Scientist: The target is an anti-sigma factor antagonist from Oceanospirillales, possibly one domain of it: MKQGQILDAETDTTYVLRLVGDVRLTLSTTLERCIQKVLAARNYQQVVVDLTDTDGIDSTSLGMLAKLSIHVQETMGFVPLLVYGSEDIHRVLESMGFEGSVYLMLKEDSMTGTSTQAVEALDSNEEEIRERVLEAHRVLMSLNDTNAAAFRDLVCALEQGGC

The starting design is an 88-residue helical minibinder: DSSRISEKIEELRELVKEARELLSKFKSVDDEEDRRKFRRAILEIIADGYAPEEFRFDDDDDDDLVEELEELTEEFTSLVPEYGKFIR

This is the structural model for those sequences.
């Protein structure tokens, strides 16, 4: 059974975020914690998102990864690396406009060499999760007009005071 | 192909069914903690159903399967505003 899992690793200059299995909303709190580690840091020379063992990833998680990249580019001055293992994942990333400007993308069968550790699972209340969904989709909408059209109705429906 | 379309149809049928059951239960629940649990469960189903990639259909795809998938997709997307009404 491939319930999703989040692992990370840090060296002096590199942060690695590894997502395994089905990455869905139930992992969003744990993923946010990992992203907050990077948001708090100043001195990485490389940030790597490892999706080589990812079977599926939802749009909320993609929006959170886009938020991470925007922060890395704005504060550290480089485009982070994303490594994928399957053409299905690659197609999803391309459909959201990730290639090149959001992440430098590389296909690998697996990543070895860096020992990652499981991140302790966390939870949030419904309101916190809903706000995270909203923020993630607003970030995706900011990437291009296709995403803006695709997610407008979802964002509108989830907003209090909405449409 | 037909196999991928059939799998998506079954997946979406299950999501729509589960979402409708939870929305119905949510309407009848007064306890605020239970209402929060139902809101969360419905939000998770909605997030699962928003696929970032559309199916590509060609002349070889079964017209009946494509039509069924399109109808289910429309039914699923109609659930999003229903959820939105219950959060405000």
């Amino acid at each position: 059974m491939k319930q999703g899992q989040i692992l990370d690793a840090e060296t002096d200059t590199t942060y690695v975020l590894r997502l395994v299995g089905d990455v869905r909303l139930t992992l969003s709190t744990t993923l946010e914690r990992c992203i907050q580690k990077v948001l708090a840091a100043r001195n990485y020379q490389q940030v790597v998102v490892d999706l080589t063992d990812t079977d599926g990833i939802d749009s909320t998680s993609l929006g959170m990864l886009a938020k991470l990249s925007i922060h890395v580019q704005e504060t550290m001055g480089f485009v982070p690396l994303l490594v994928y293992g399957s053409e299905d994942i690659h197609r999803v990333l391309e459909s959201m406009g990730f290639e090149g400007s959001v992440y430098l993308m590389l296909k690998e069968d697996s990543m070895t060499g860096t020992s990652t550790q499981a991140v302790e699972a966390l939870d949030s209340n419904e309101e916190e999760i809903r706000e995270r969904v909203l923020e993630a989709h607003r970030v995706l909408m900011s990437l291009n007009d296709t995403n803006a059209a695709a997610f407008r109705d979802l964002v509108c429906a989830l907003e209090q005071g909405g449409c | 192909d037909s196999s991928r379309i059939s799998e998506k149809i079954e997946e979406l049928r299950e999501l729509v069914k589960e979402a409708r059951e939870l929305l119905s239960k949510f309407k009848s629940v007064d306890d605020e903690e239970d209402r929060r649990k139902f809101r969360r469960a419905i939000l998770e189903i909605i997030a699962d159903g928003y696929a970032p990639e559309e199916f590509r259909f060609d002349d070889d795809d079964d017209d009946d399967l494509v039509e069924e998938l399109e109808e289910l997709t429309e039914e699923f997307t109609s659930l999003v505003p229903e959820y939105g009404k219950f959060i405000r």

Where does it sit?

Colleague: Against a largely helical surface, where target Leu25, Ile129, Leu154 and Leu158 lie among charged residues such as Arg24, Asp123 and Glu126. Every structure and outcome here comes from computation, not from an assay.

Scientist: The first mutant combines Phe55Gln and Pro81Ile. The binder's loop residue Phe55 has no stable target contact, and Pro81 in helix 3 grazes target Ala157. Is the pair neutral for binding?

Colleague: No, it's predicted to be highly beneficial, and becomes the current lead. Neither position gains contacts, but binder Thr77 now meets target Asp153, and binder Asp48 no longer sits near the like-charged target Asp58. Removing proline may steady helix 3, though neither mutation can be credited alone.

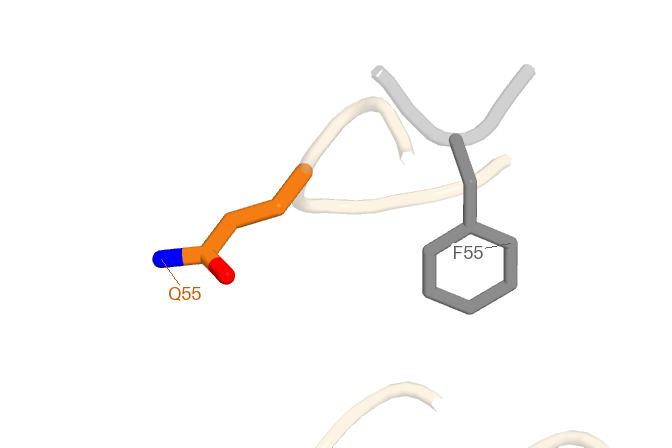
Phe55Gln, with the old binder laid onto the new pose: old side chain gray, new orange, and target residues, blue in other close-ups, too distant to draw. The close-ups each come from a single predicted structure, whose polar contacts are dashed; the text goes by what most predictions agree on, which may be fewer bonds.

Scientist: Asp48 in helix 2 forms a salt bridge with target Arg24, and loop residue Glu54 lies against target Asp88. Do Asp48Tyr and Glu54Asp tend to improve or spoil binding?

Colleague: They're predicted to spoil it badly. No reliable binding pose emerges. Losing the salt bridge may contribute, but the two effects aren't separated.

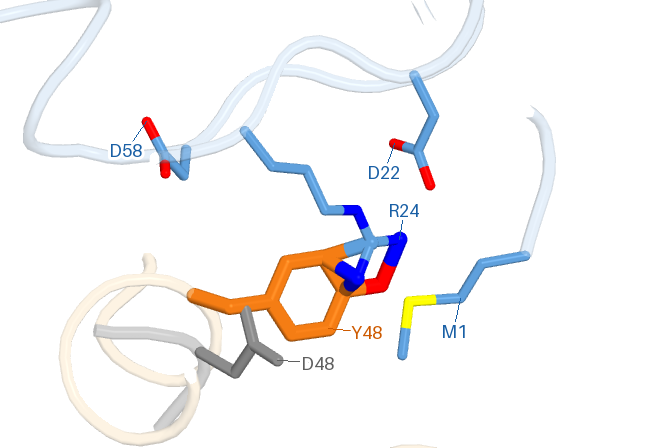
Asp48Tyr, with target Asp22, Arg24 and Asp58.

Scientist: Glu44 in helix 2 rests on target Leu25, and Val80 in helix 3 on target Leu154. Is Glu44Trp with Val80Asp better, worse or a tie?

Colleague: Far worse in the prediction, with no dependable placement. Tryptophan may be too bulky, and aspartate would put a charge against a hydrophobic patch.

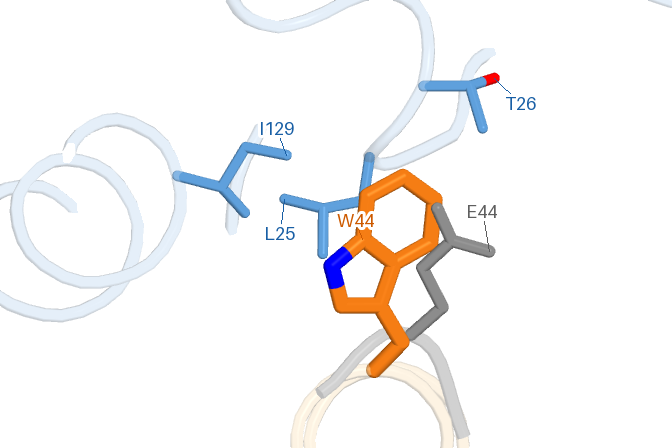
Glu44Trp, with target Leu25, Thr26 and Ile129.

Scientist: Ala47 in helix 2 also touches target Leu25, while Ile87 in helix 3 meets target Arg130 and Leu158. If built, would Ala47Tyr with Ile87Tyr beat the current lead?

Colleague: Probably not; it's expected to fall far short. Its position on the target is uncertain. Aromatic rings may not fit where the smaller side chains sit.

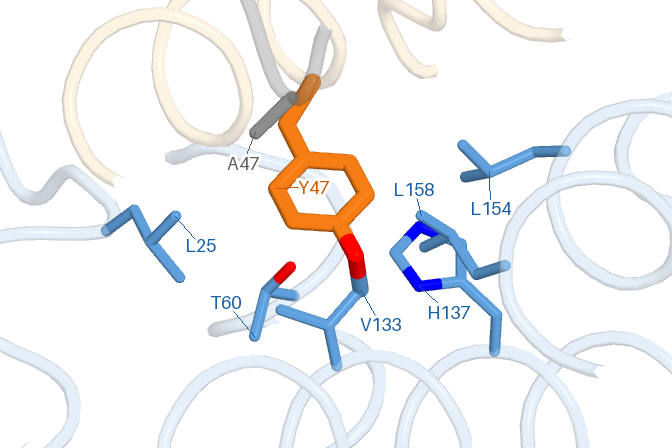
Ala47Tyr, with target Leu25, Val133, Leu154 and Leu158.

Scientist: Arg36 in helix 2 brushes target Glu126, and Glu54 still neighbours target Asp88. Is binding impaired by Arg36Glu with Glu54Gly?

Colleague: No, predicted binding is enhanced, and this becomes the current lead. Glu36 nestles against target Asn125 and Glu126, hydrogen-bonding to the latter's backbone despite their like charges. Gly54 skims target Arg91 and Val92, while binder Val80 loosens from target Leu154. The new hydrogen bond, relief of repulsion with target Asp88, or both could explain the gain.

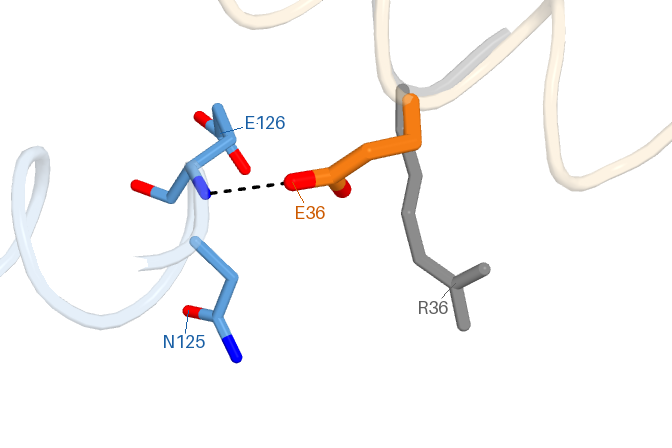
Arg36Glu, with target Asn125 and Glu126.

Scientist: Asp48 now only grazes target Arg24, as Val80 does target Leu154 and Ala157. Is Asp48Leu with Val80Asp worth synthesizing for tighter binding?

Colleague: No, it's predicted to bind far worse, without a convincing pose. Both mutants containing Val80Asp fare badly, suggesting that charge is unwelcome there, though neither isolates it.

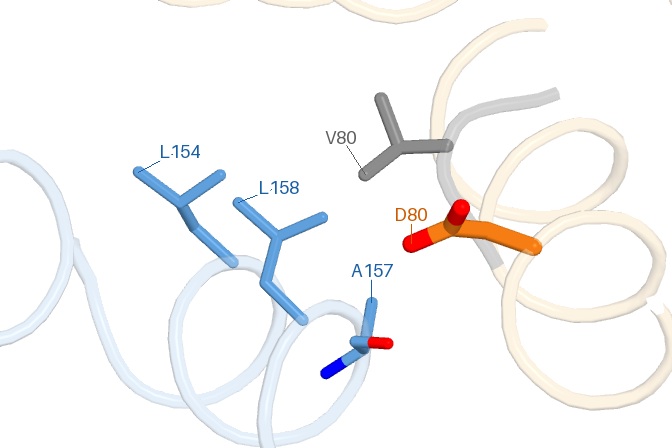
Val80Asp, laid onto the earlier design's pose, with target Leu154, Ala157 and Leu158.

Scientist: Glu36 holds the backbone of target Glu126, and Arg39, a helical turn along, pairs with that residue's charge. Is Glu36Trp with Arg39Lys neutral?

Colleague: No, it's computed to be very detrimental, leaving the pose unclear. Lysine keeps the positive charge, but tryptophan can't accept a hydrogen bond as glutamate does, which may matter.

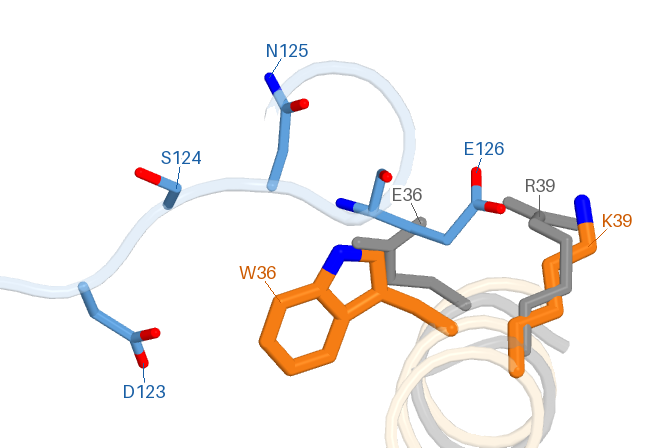
Glu36Trp and Arg39Lys, with target Asp123, Ser124, Asn125 and Glu126.

Scientist: Does Arg39Leu alone, replacing that salt-bridge partner of target Glu126, help or hurt binding?

Colleague: It's predicted to do neither, so the current lead stays. Leu39 still touches target Glu126, against which binder Arg40 gains packing and Glu36 loses it. Binder Tyr83 picks up target Arg130, and Ile87 target Leu158. The salt bridge appears dispensable.

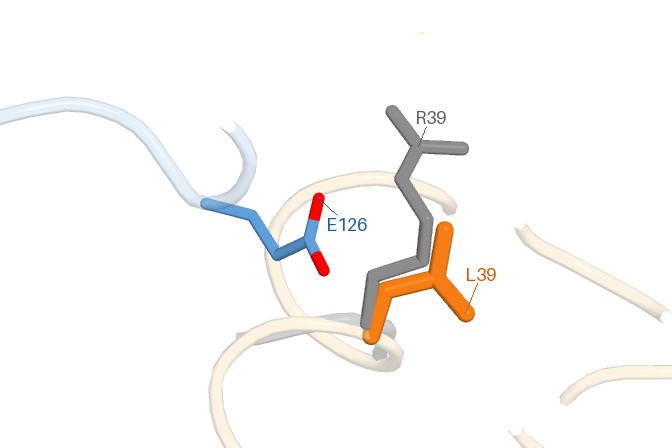
Arg39Leu, with target Glu126.

Scientist: Arg40 in helix 2 forms a salt bridge with target Asp123, bonds to the backbone of Ser124 and leans on Ile129. Glu44 rests on target Leu25. How would you tag Arg40Leu with Glu44Asp: better, worse or tie?

Colleague: Worse, by a large predicted margin. Leu40 touches target Glu126, while Asp44 pairs with target Arg24, contacts Leu25 and bonds to its backbone. Binder Val80 gains packing with target Ala157, and Pro52 loses it with target Asp58. Losing arginine's polar contacts plausibly hurts, but Asp44 may share the blame.

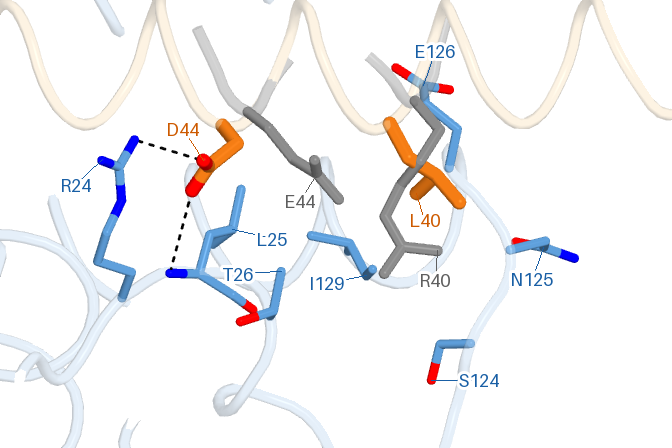
Arg40Leu and Glu44Asp, with target Arg24, Leu25, Ser124, Glu126 and Ile129.

Scientist: Leu43 in helix 2 sits among target Leu25, Ile129 and Arg130, and Asp48 lightly touches target Arg24. Would Leu43Met with Asp48Asn outdo the current lead?

Colleague: Probably not; it's modelled as much weaker, with no trustworthy pose. Flexible methionine may fill the space less well than branched leucine, and asparagine removes a charge that complements the arginine.

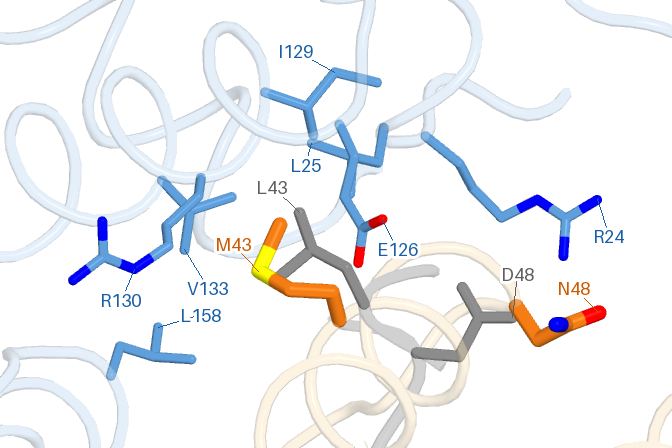
Leu43Met and Asp48Asn, with target Arg24, Leu25, Ile129 and Arg130.

Scientist: Loop residue Glu53 skims target Val92 and Ser95, and the binder's terminal Arg88 hydrogen-bonds to the backbone of target Ala157 and Glu159. Do Glu53Gln and Arg88Gln impair binding?

Colleague: Yes, severely, according to the prediction. The binder can't be placed reliably. Glutamine may lack the reach to keep arginine's hydrogen bonds.

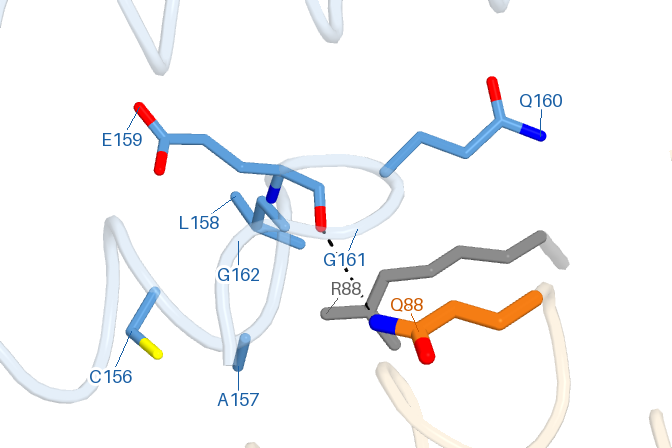
Arg88Gln, with target Ala157, Leu158, Glu159 and Gln160.

Scientist: Glu36 and Arg88 both bond to the target's backbone. Is Glu36Asp with Arg88Asn worth making?

Colleague: No, it's expected to bind much worse, and its pose is unresolved. Both side chains are shorter, so either could fall short of its backbone partner.

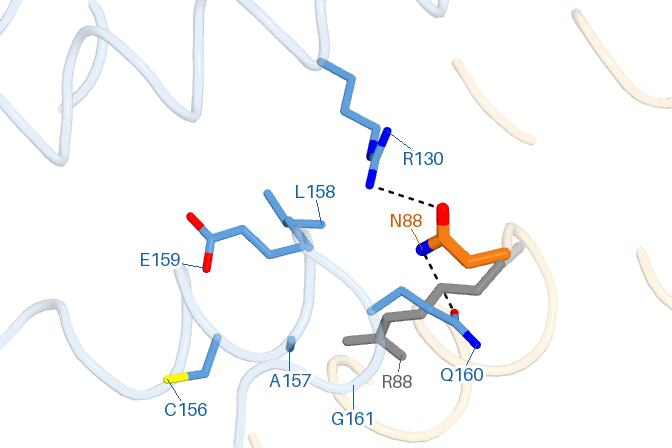
Arg88Asn, with target Arg130, Ala157, Leu158 and Glu159.

Scientist: Is Glu44Asp alone, shortening the side chain against target Leu25, a neutral change?

Colleague: No, on this lead it's predicted to be strongly detrimental, with no credible pose. Reduced packing might matter in this background, but the contacts don't explain so large a drop.

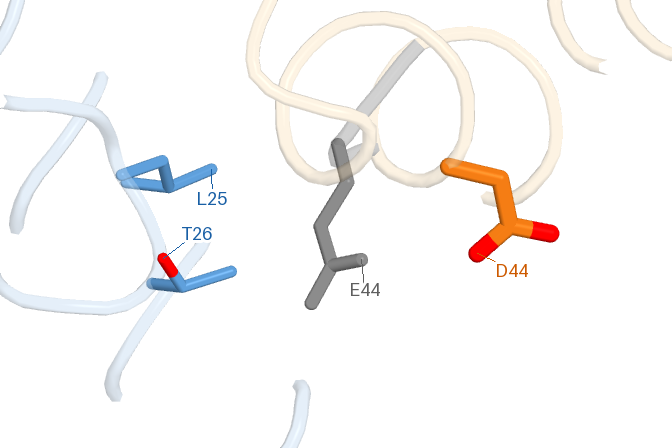
Glu44Asp, with target Leu25 and Thr26.

Scientist: Phe26 in helix 1 makes no lasting target contact. Does Phe26Leu tend to improve or spoil binding?

Colleague: It improves predicted binding and joins the current lead. Leu26 makes no lasting contact either, and binder Glu36 loses its packing against target Glu126. The contacts don't explain the gain; perhaps the binder's own helices fit together better.

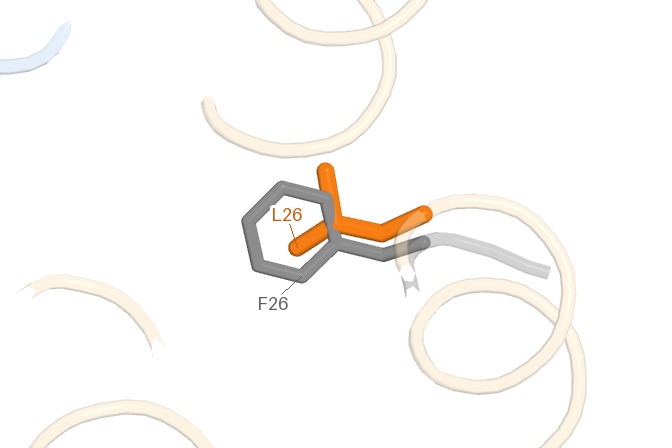
Phe26Leu, with no target residue close enough to draw.

Scientist: Glu7 in helix 1 and Ser78 in helix 3 also lack steady target partners. Is Glu7Arg with Ser78Glu better, worse or a tie?

Colleague: A predicted tie, so neither is kept. Binder Arg4 no longer lies near target Arg91, but neither new residue engages the target, which probably explains the tolerance.

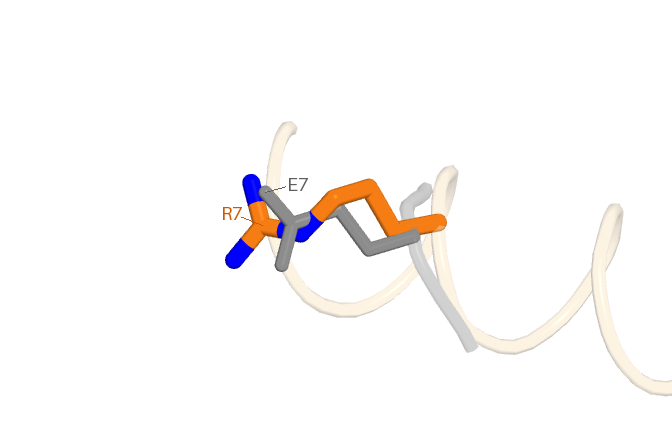
Glu7Arg, with no target residue close enough to draw.

Scientist: Loop residues Ala51 and Glu53 have no consistent target contact in this lead. If built, would Ala51Thr with Glu53Val beat it?

Colleague: Probably not; they're computed to be about even, and the lead stands. Thr51 just brushes target Arg24 and Asp58, and Val53 finds no partner, apparently too little to matter.

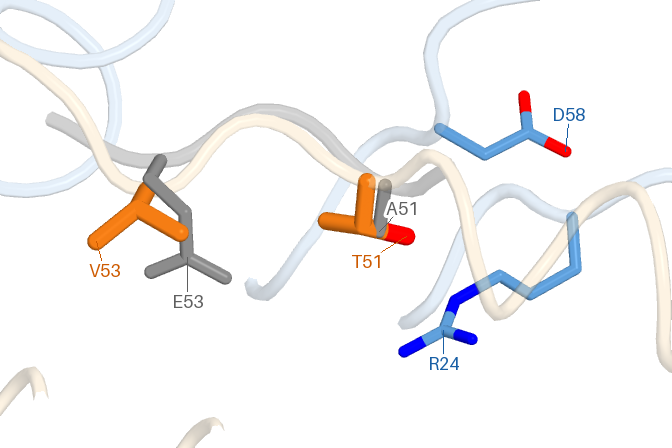
Ala51Thr and Glu53Val, with target Arg24 and Asp58.

Scientist: Glu44 still rests on target Leu25. With binder Leu26 now present, is binding impaired by Glu44Asp?

Colleague: No, predicted binding is preserved, though the lead keeps Glu44. Asp44 only grazes target Leu25 and Thr26, so glutamate's packing isn't always essential. Phe26Leu may make the binder more tolerant, or the earlier drop may reflect variability in the predictions.

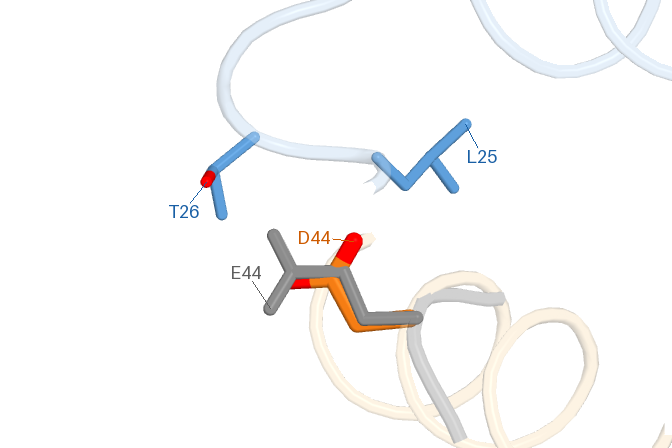
Glu44Asp, with target Leu25 and Thr26.

Scientist: Which design is best overall?

Colleague: The one carrying Phe26Leu, Arg36Glu, Glu54Gly, Phe55Gln and Pro81Ile. It has a confidently modelled interface and is predicted to bind far better than the start: DSSRISEKIEELRELVKEARELLSKLKSVDDEEDREKFRRAILEIIADGYAPEGQRFDDDDDDDLVEELEELTEEFTSLVIEYGKFIR

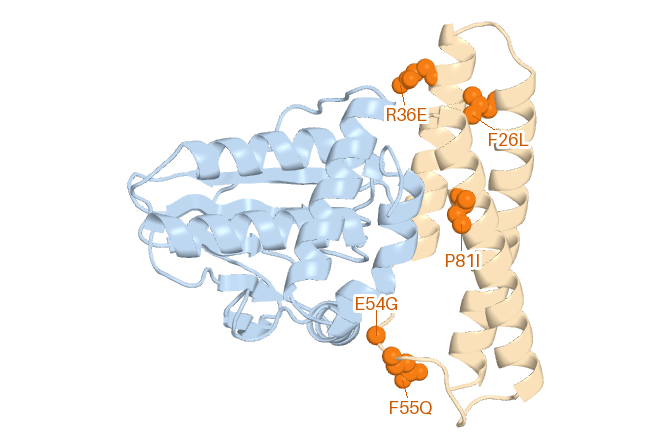
The final complex, with the target pale blue, the binder pale orange and side chains that differ from the start as orange spheres.

Scientist: So what does this target want from a binder?

Colleague: The predictions favor compact hydrophobic side chains: binder Leu43 and Ala47 against target Leu25, Val80 against target Ala157 and Leu158, and Ile87 against target Arg130. Binder Tyr50, Pro52 and Tyr83 add packing, though no mutant tests them.

Around these, they favor long polar side chains that reach the target's backbone, namely binder Glu36, Arg40 and Arg88, along with Asp48 opposite target Arg24. Glutamate is the safer choice at binder position 44, while 39 tolerates leucine. Changes with little direct contact also deserve attention: leucine at 26 helps, and the improved pairs remove a helical proline at 81 and an acid facing an acid at 54.

They argue against charge at 80, bulky rings at 36, 44, 47 or 87, and shorter side chains at 36, 40 or 88. Those warnings come from paired mutations, so each position's share remains an inference.